User: The target is a polymerase/histidinol phosphatase N-terminal domain-containing protein from Nitrososphaerota. Its site mixes strand edges, hydrophobic side chains and charges. How can an 81-residue minibinder complement them all?

Target: MDDLQTELHCHNEFSNFQLGIKETPYDCGITIQEQLEQAYKTGLDAFFITNHNTLDGYKQLLDYKENHEKFKNIKIYPGEEVTTDQGIHVLTYGITETIRSGQSFEEILDMVKSQDAISCAPHPFALK

Starting binder: MREIEVAAPDGVDARVVVWADDDDDRRRLVLFDVSAEDGDSYLAFLDVATGKLTMLPATRPDDHSTRVTLPKEIFDLIVPR

Predicted complex (target, then binder):
Amino acid sequence: MDDLQTELHCHNEFSNFQLGIKETPYDCGITIQEQLEQAYKTGLDAFFITNHNTLDGYKQLLDYKENHEKFKNIKIYPGEEVTTDQGIHVLTYGITETIRSGQSFEEILDMVKSQDAISCAPHPFALK
Amino acid sequence: MREIEVAAPDGVDARVVVWADDDDDRRRLVLFDVSAEDGDSYLAFLDVATGKLTMLPATRPDDHSTRVTLPKEIFDLIVPR
Repeated sequence: MDDLQTELHCHNEFSNFQLGIKETPYDCGITIQEQLEQAYKTGLDAFFITNHNTLDGYKQLLDYKENHEKFKNIKIYPGEEVTTDQGIHVLTYGITETIRSGQSFEEILDMVKSQDAISCAPHPFALK
Repeated sequence: MREIEVAAPDGVDARVVVWADDDDDRRRLVLFDVSAEDGDSYLAFLDVATGKLTMLPATRPDDHSTRVTLPKEIFDLIVPR
């Protein structure tokens, strides 16, 4: 199998929402069990867990997966959705340590590079 | 950091600005919502070393999910070593 069905932007119960204005208590995301079950049912080969402003949830996902044969073929990778000092979000893939929110875009990219990881900027638009 | 402008593919009315740290940072992946006139979404991957832009169809089951069928070679660039 050469191509992989991959989830690149997702959250679970470990997401540290700094949403500020949200009125609903359900913005915390689904449980780890629900997330893995949905990945299995929808045929995902892999996903990057990109909780808000934290790497938390990655280790817990791995531990759960390793203890449940049903999910053995689903690949799980670390990530984060980091909030910049301007309020935009940067997705990161392959980080090893949480990147603190509230930094400039450049500072966040420097930390991503120092961790040998990949960053993704949503809406990288140039003046349009 | 630097800005790189690339042409959008046919049917996509967008331009991309990429922030790259230095001239050998091939790991700068640009993910952006590129909306075609019919509302389709794409994941864009820019190889900074060559300037080659690859656009892959993305699906969004909800506003907190982005799914892409990744070719193996692109998948291998994104996963940690």

Reply: Strand edges need hydrogen-bond partners, hydrophobic surfaces need cover, and charges need counterparts or water. All structures and changes in binding here are predicted, not measured. Each design makes substitutions in the binder and is compared with the running best, initially the starting sequence.

User: What about Arg27 to Gln with His64 to Asp?

Reply: Arg27 grazes target Asp116, Ala117 and Ile118; His64 packs against target His11. The design ranks about the same and is set aside. Gln27 finds no steady partner, while Asp64 keeps the His11 contact.

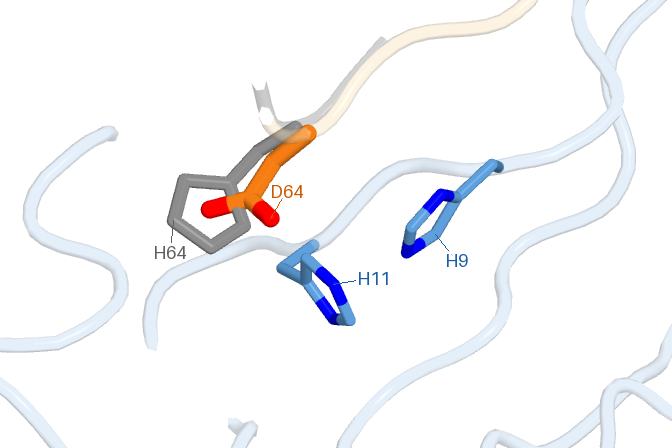
His64 to Asp near target His9 and His11, with the old side chain gray, the new orange and target residues blue. Each close-up shows one of several predicted models, with close polar atoms joined by dashes; the description keeps to bonds found in a majority of the models.

User: Arg67 to Gly with Phe75 to Leu?

Reply: Arg67 forms a salt bridge with target Glu7, hydrogen-bonds to Thr42 and packs against Leu44. Phe75 lies against target Leu4, Ala46 and Tyr77. This design ranks lower. Gly67 only brushes target Thr6 and Glu7, and Leu75 meets Leu4 and Phe48. Losing arginine's polar network is a plausible cause, though either substitution could contribute.

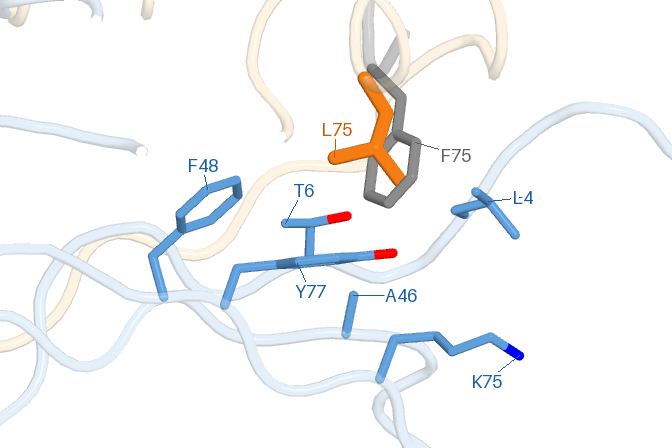
Phe75 to Leu among target Leu4, Ala46, Phe48 and Tyr77.

User: Suppose Phe75 to Leu comes with Thr66 to Leu instead?

Reply: Phe75 has the same partners, and strand residue Thr66 makes backbone hydrogen bonds with target Glu7 and Leu8. The ranking holds level. Leu66 keeps those bonds and packs on Leu8, which binder Val68 releases. Leu75 again meets target Leu4 and Phe48, so the previous drop probably owes more to Gly67.

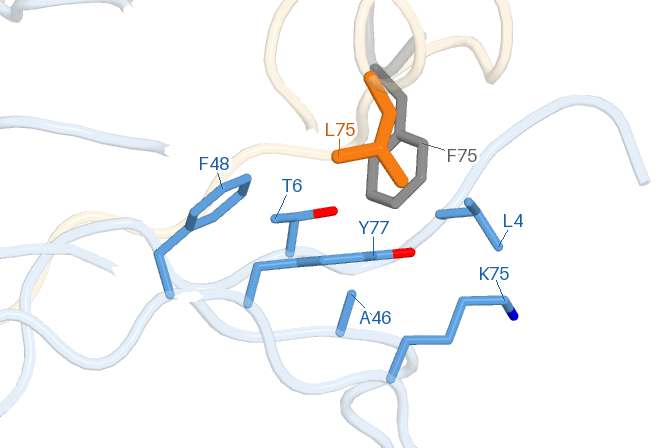
Phe75 to Leu beside target Leu4, Phe48 and Tyr77.

User: Met1 to Leu and Asp22 to Glu?

Reply: Met1 rests on target Glu106, while loop residue Asp22 has no lasting contact. Neither gain nor loss shows in the ranking. Leu1 skims target Glu106 and Leu109, and Glu22 stays free, suggesting that little depends on methionine's contact.

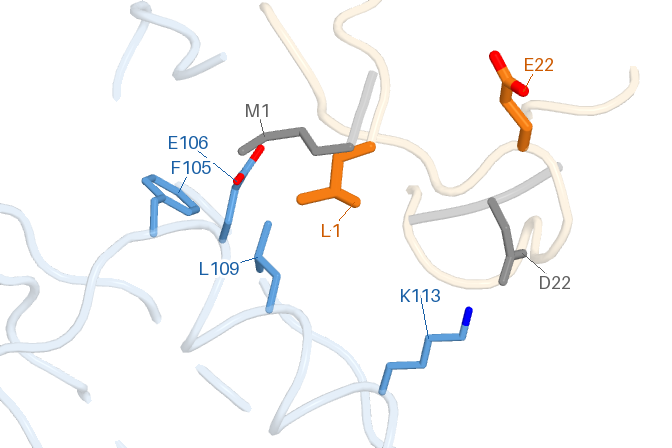
Met1 to Leu and Asp22 to Glu, with target Glu106, Leu109 and Lys113.

User: What if helix residues Phe75 and Ile78 both change to Met?

Reply: Phe75 covers target Leu4, Ala46 and Tyr77; Ile78 covers Phe48 and Tyr93. The result is a tie. Met75 reaches target Leu4, Thr6, Phe48 and Tyr77, and Met78 keeps isoleucine's partners. This patch seems to accept varied hydrophobic shapes.

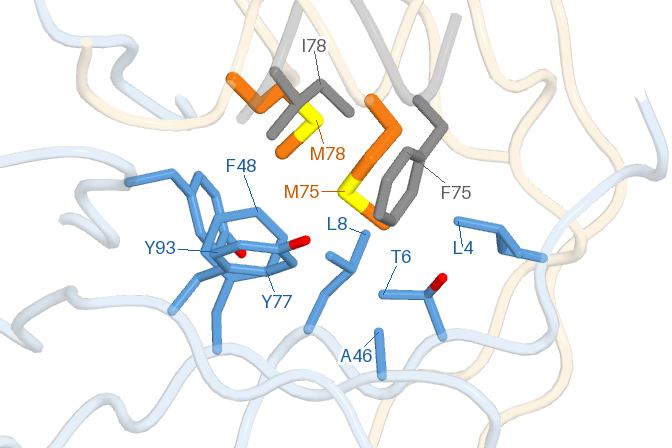
Phe75 to Met and Ile78 to Met among target Leu4, Phe48, Tyr77 and Tyr93.

User: Pro71 to Gly with Lys72 to Phe?

Reply: Just before the helix, Pro71 lightly touches target Asp2 and Asp3. Lys72 packs against Asp2 and shares a backbone hydrogen bond with it. The design ranks far lower, with no reliable pose from which to read contacts. Glycine may loosen the junction, and phenylalanine may suit its acidic neighbors poorly.

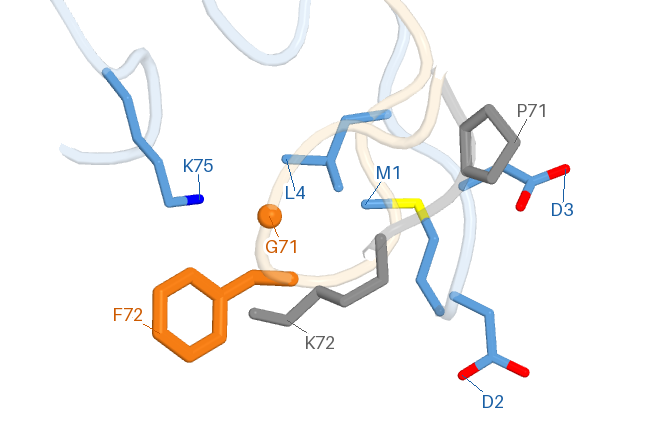
Pro71 to Gly and Lys72 to Phe, laid onto the earlier pose near target Asp2, Asp3 and Leu4.

User: Met1 to Phe with Asp33 to Asn?

Reply: Met1 contacts target Glu106, and Asp33, on a strand, grazes His123. It ranks alongside the running best. Phe1 adds packing on target Leu109, and Asn33 brushes Leu91, Cys120 and nearby loop residues. Extra cover and a neutralized charge apparently bring no net benefit.

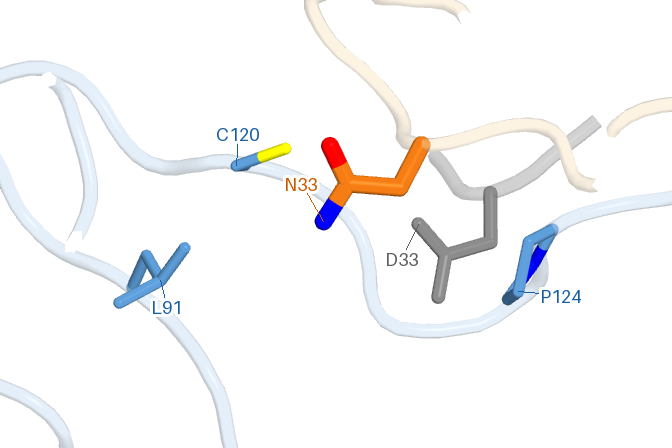
Asp33 to Asn near target Leu91, Cys120 and Pro124, with the old binder laid onto the new pose.

User: Arg15 to Val and Asp33 to Gly?

Reply: Strand residue Arg15 hardly reaches target Phe125 and Ala126, and Asp33 skims His123. Again the ranking is unchanged. Val15 and Gly33 make only glancing contacts with the same target loop, so there is probably little to lose.

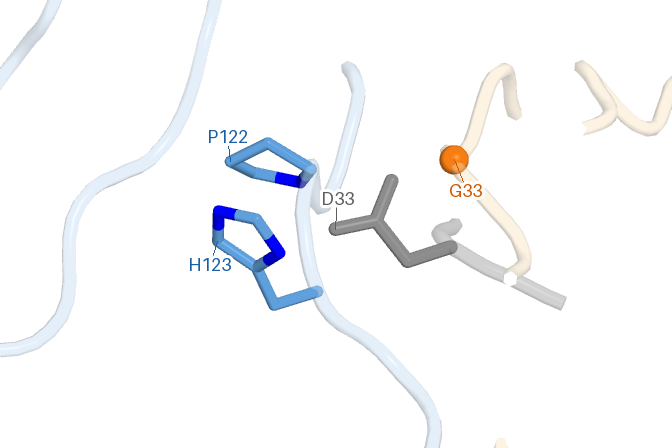
Asp33 to Gly beside target Pro122 and His123.

User: Arg27 to Glu with Leu29 to Lys?

Reply: Arg27 sits loosely by target Asp116 through Ile118; strand residue Leu29 has no steady partner. This ranks no higher or lower. Glu27 forms a salt bridge with target Lys113, and Lys29 remains unengaged. Exposed salt bridges often barely repay the water they displace, which may apply here.

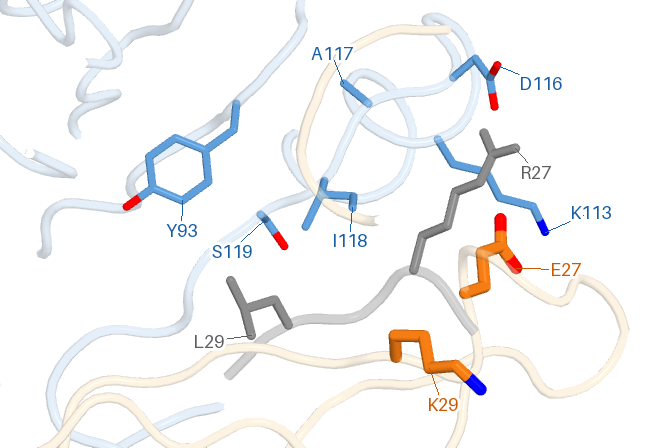
Arg27 to Glu and Leu29 to Lys near target Lys113, Asp116 and Ile118.

User: Leu31 to Val and Leu77 to Tyr?

Reply: Leu31 packs from its strand onto target Cys120, while helix residue Leu77 grazes Ile118. The design ranks about equally. Val31 keeps Cys120 and gains a backbone hydrogen bond with target Ala121, and Tyr77 leans on Ile118. The contacts do not explain why these additions fail to register.

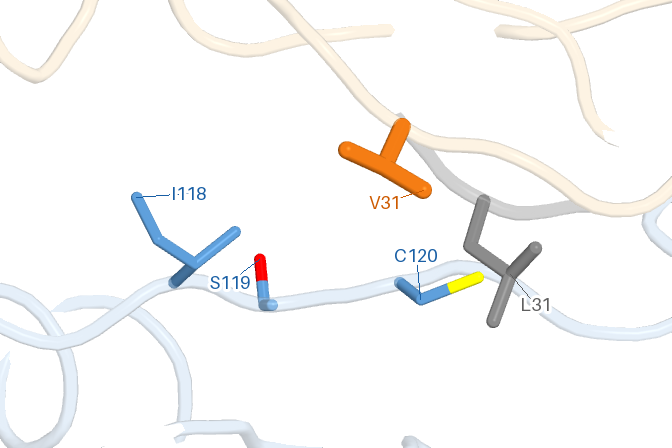
Leu31 to Val beside target Ile118, Ser119 and Cys120, with the old binder laid onto the new pose.

User: Arg15 to Lys with Asp33 to Glu?

Reply: Arg15 brushes target Phe125 and Ala126, and Asp33 brushes His123. The ranking stays put, so the starting sequence remains the running best. Lys15 still skims Phe125; Glu33 packs on target Pro122 and bonds to Ala121 through the backbone. Both keep their charge, perhaps limiting the effect.

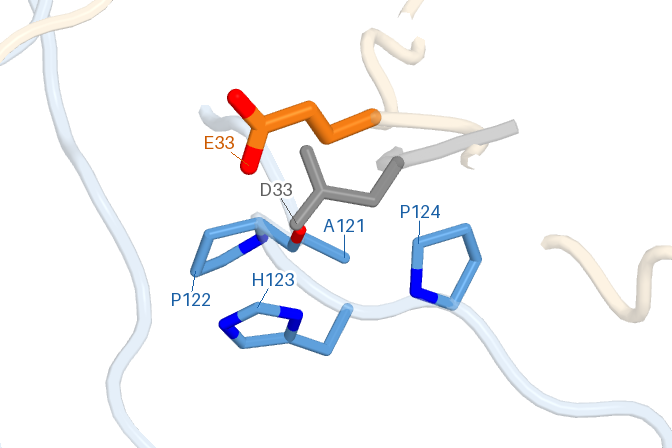
Asp33 to Glu along target Ala121, Pro122, His123 and Pro124.

User: Arg27 to Gln, this time with Ala49 to Arg?

Reply: Arg27 has only faint contact with target Asp116 through Ile118, and loop residue Ala49 has no stable contact. The design ranks far higher and becomes the running best. Gln27 packs against target Lys113 and hydrogen-bonds to the Ala117 backbone. Binder Trp19 gains packing on target Glu106 and a hydrogen bond to Asp110, and binder Met1 reaches Lys113.

Arg49 finds no steady partner, yet Gln27 brought no gain alongside Asp64. Arg49 may therefore act indirectly, through the fold or overall charge, but neither substitution can claim sole credit.

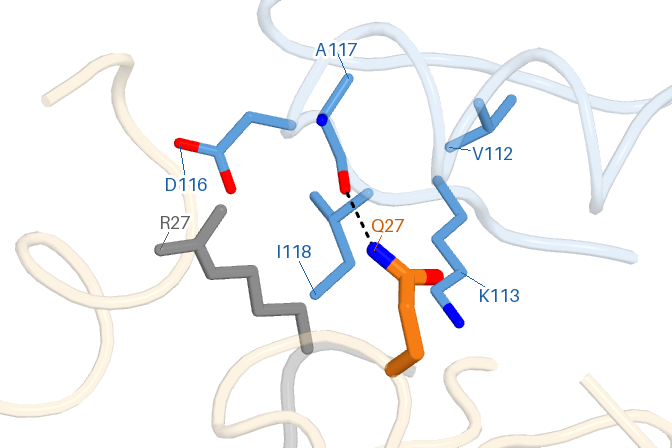
Arg27 to Gln near target Lys113, Asp116 and Ala117.

User: On that background, Asp23 to Ser and Asp33 to Pro?

Reply: Loop residue Asp23 has no lasting contact, while Asp33 now shares a backbone hydrogen bond with target Ala121. This ranks higher, and both substitutions carry forward. Ser23 stays free; Pro33 gives up that bond and packs on target Pro122. Proline may stiffen the strand, or shedding negative charge may help. The two effects cannot be separated.

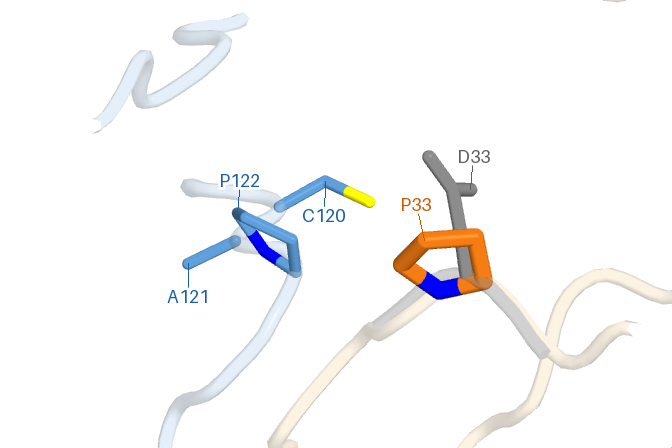
Asp33 to Pro beside target Cys120, Ala121 and Pro122.

User: Now His64 to Asp with Phe75 to Leu?

Reply: His64 rests on target His11, and Phe75 on Leu4, Ala46 and Tyr77. The design ties with the running best and is left behind. Asp64 retains His11, Leu75 meets target Leu4 and Phe48, and binder Ile78 loses target Tyr93. Both positions again look tolerant.

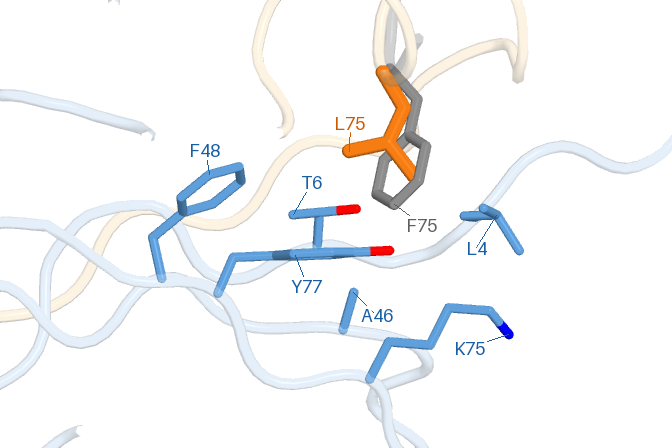
Phe75 to Leu near target Leu4, Ala46 and Phe48.

User: And Thr66 to Leu with Phe75 to Leu on this background?

Reply: Thr66 bonds through the backbone to target Glu7 and Leu8, and Phe75 covers its usual patch. The ranking does not move. Leu66 preserves the bonds and adds packing on Leu8, while Leu75 contacts target Leu4 and Phe48. Backbone pairing seems to matter more at position 66 than the side chain.

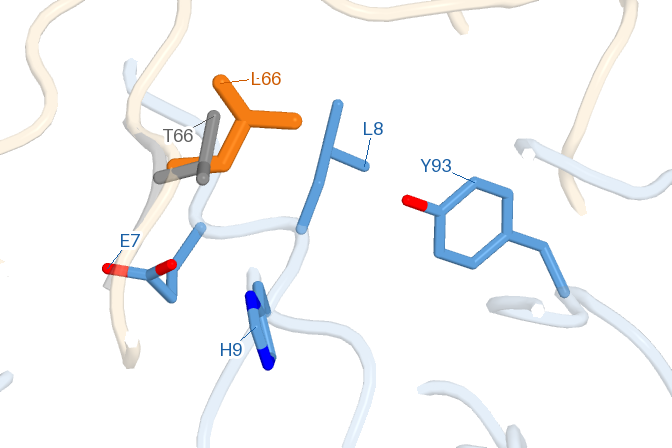
Thr66 to Leu beside target Glu7, Leu8 and His9.

User: Leu29 to Ala with Ser65 to Arg?

Reply: Leu29 has no steady target partner, and loop residue Ser65 hydrogen-bonds to target Glu7. This design ranks far lower. Ala29 grazes target Ile118; Arg65 lies against Glu7 without a hydrogen bond or salt bridge. Binder Pro9 and Val18 lose target Phe125, and binder Val17 loses its backbone bond to Ala126. Arginine may be too bulky, or alanine too small to support the fold as leucine or lysine might.

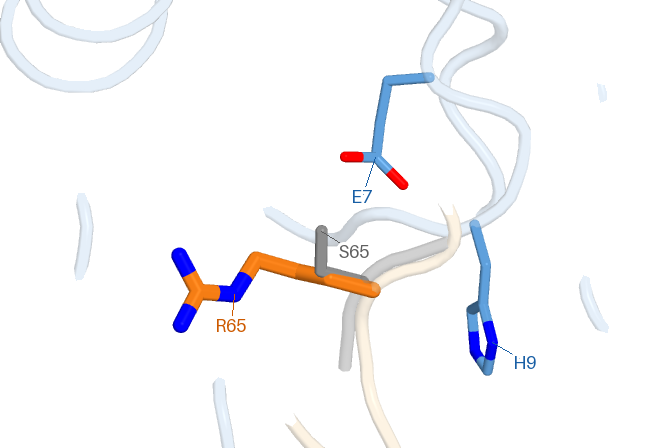
Ser65 to Arg near target Glu7 and His9.

User: Which design is best overall?

Reply: The one combining Asp23 to Ser, Arg27 to Gln, Asp33 to Pro and Ala49 to Arg. It ranks far higher than the start, with a confidently predicted interface.

Its sequence: MREIEVAAPDGVDARVVVWADDSDDRQRLVLFPVSAEDGDSYLAFLDVRTGKLTMLPATRPDDHSTRVTLPKEIFDLIVPR

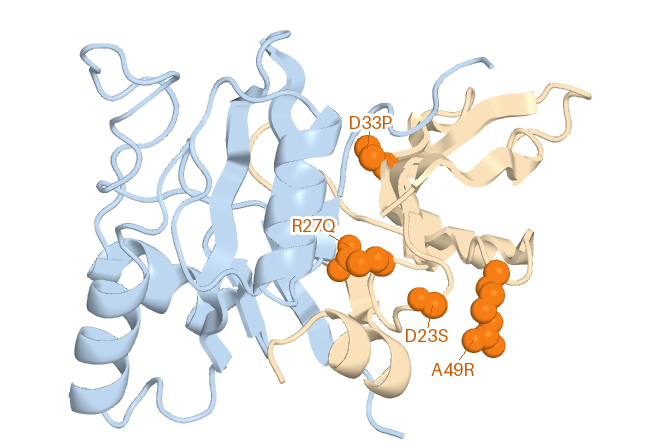
The final complex, with the target pale blue, the binder pale orange and changed side chains as orange spheres.

User: What does this target want from a binder?

Reply: The predictions favor backbone pairing of binder positions 66, 68 and 70 with target Leu4 through Leu8, with small polar Ser65 and positive Arg67 engaging target Glu7. They favor hydrophobic side chains at binder positions 75 and 78 over target Leu4, Phe48 and Tyr77, in any of several shapes.

Elsewhere, binder Trp19 and Gln27 offer packing and hydrogen bonds around target Glu106 through Ala117, while binder Leu31, Phe32 and Pro33 supply nonpolar cover from target Cys120 to Phe125. Arg49 and Ser23 are worth keeping with their partner substitutions, despite lacking steady contacts.

The changes to avoid, each seen only within a pair, are glycine at 67, Gly71 with Phe72, and Ala29 with Arg65. An added contact alone is no assurance of stronger predicted binding.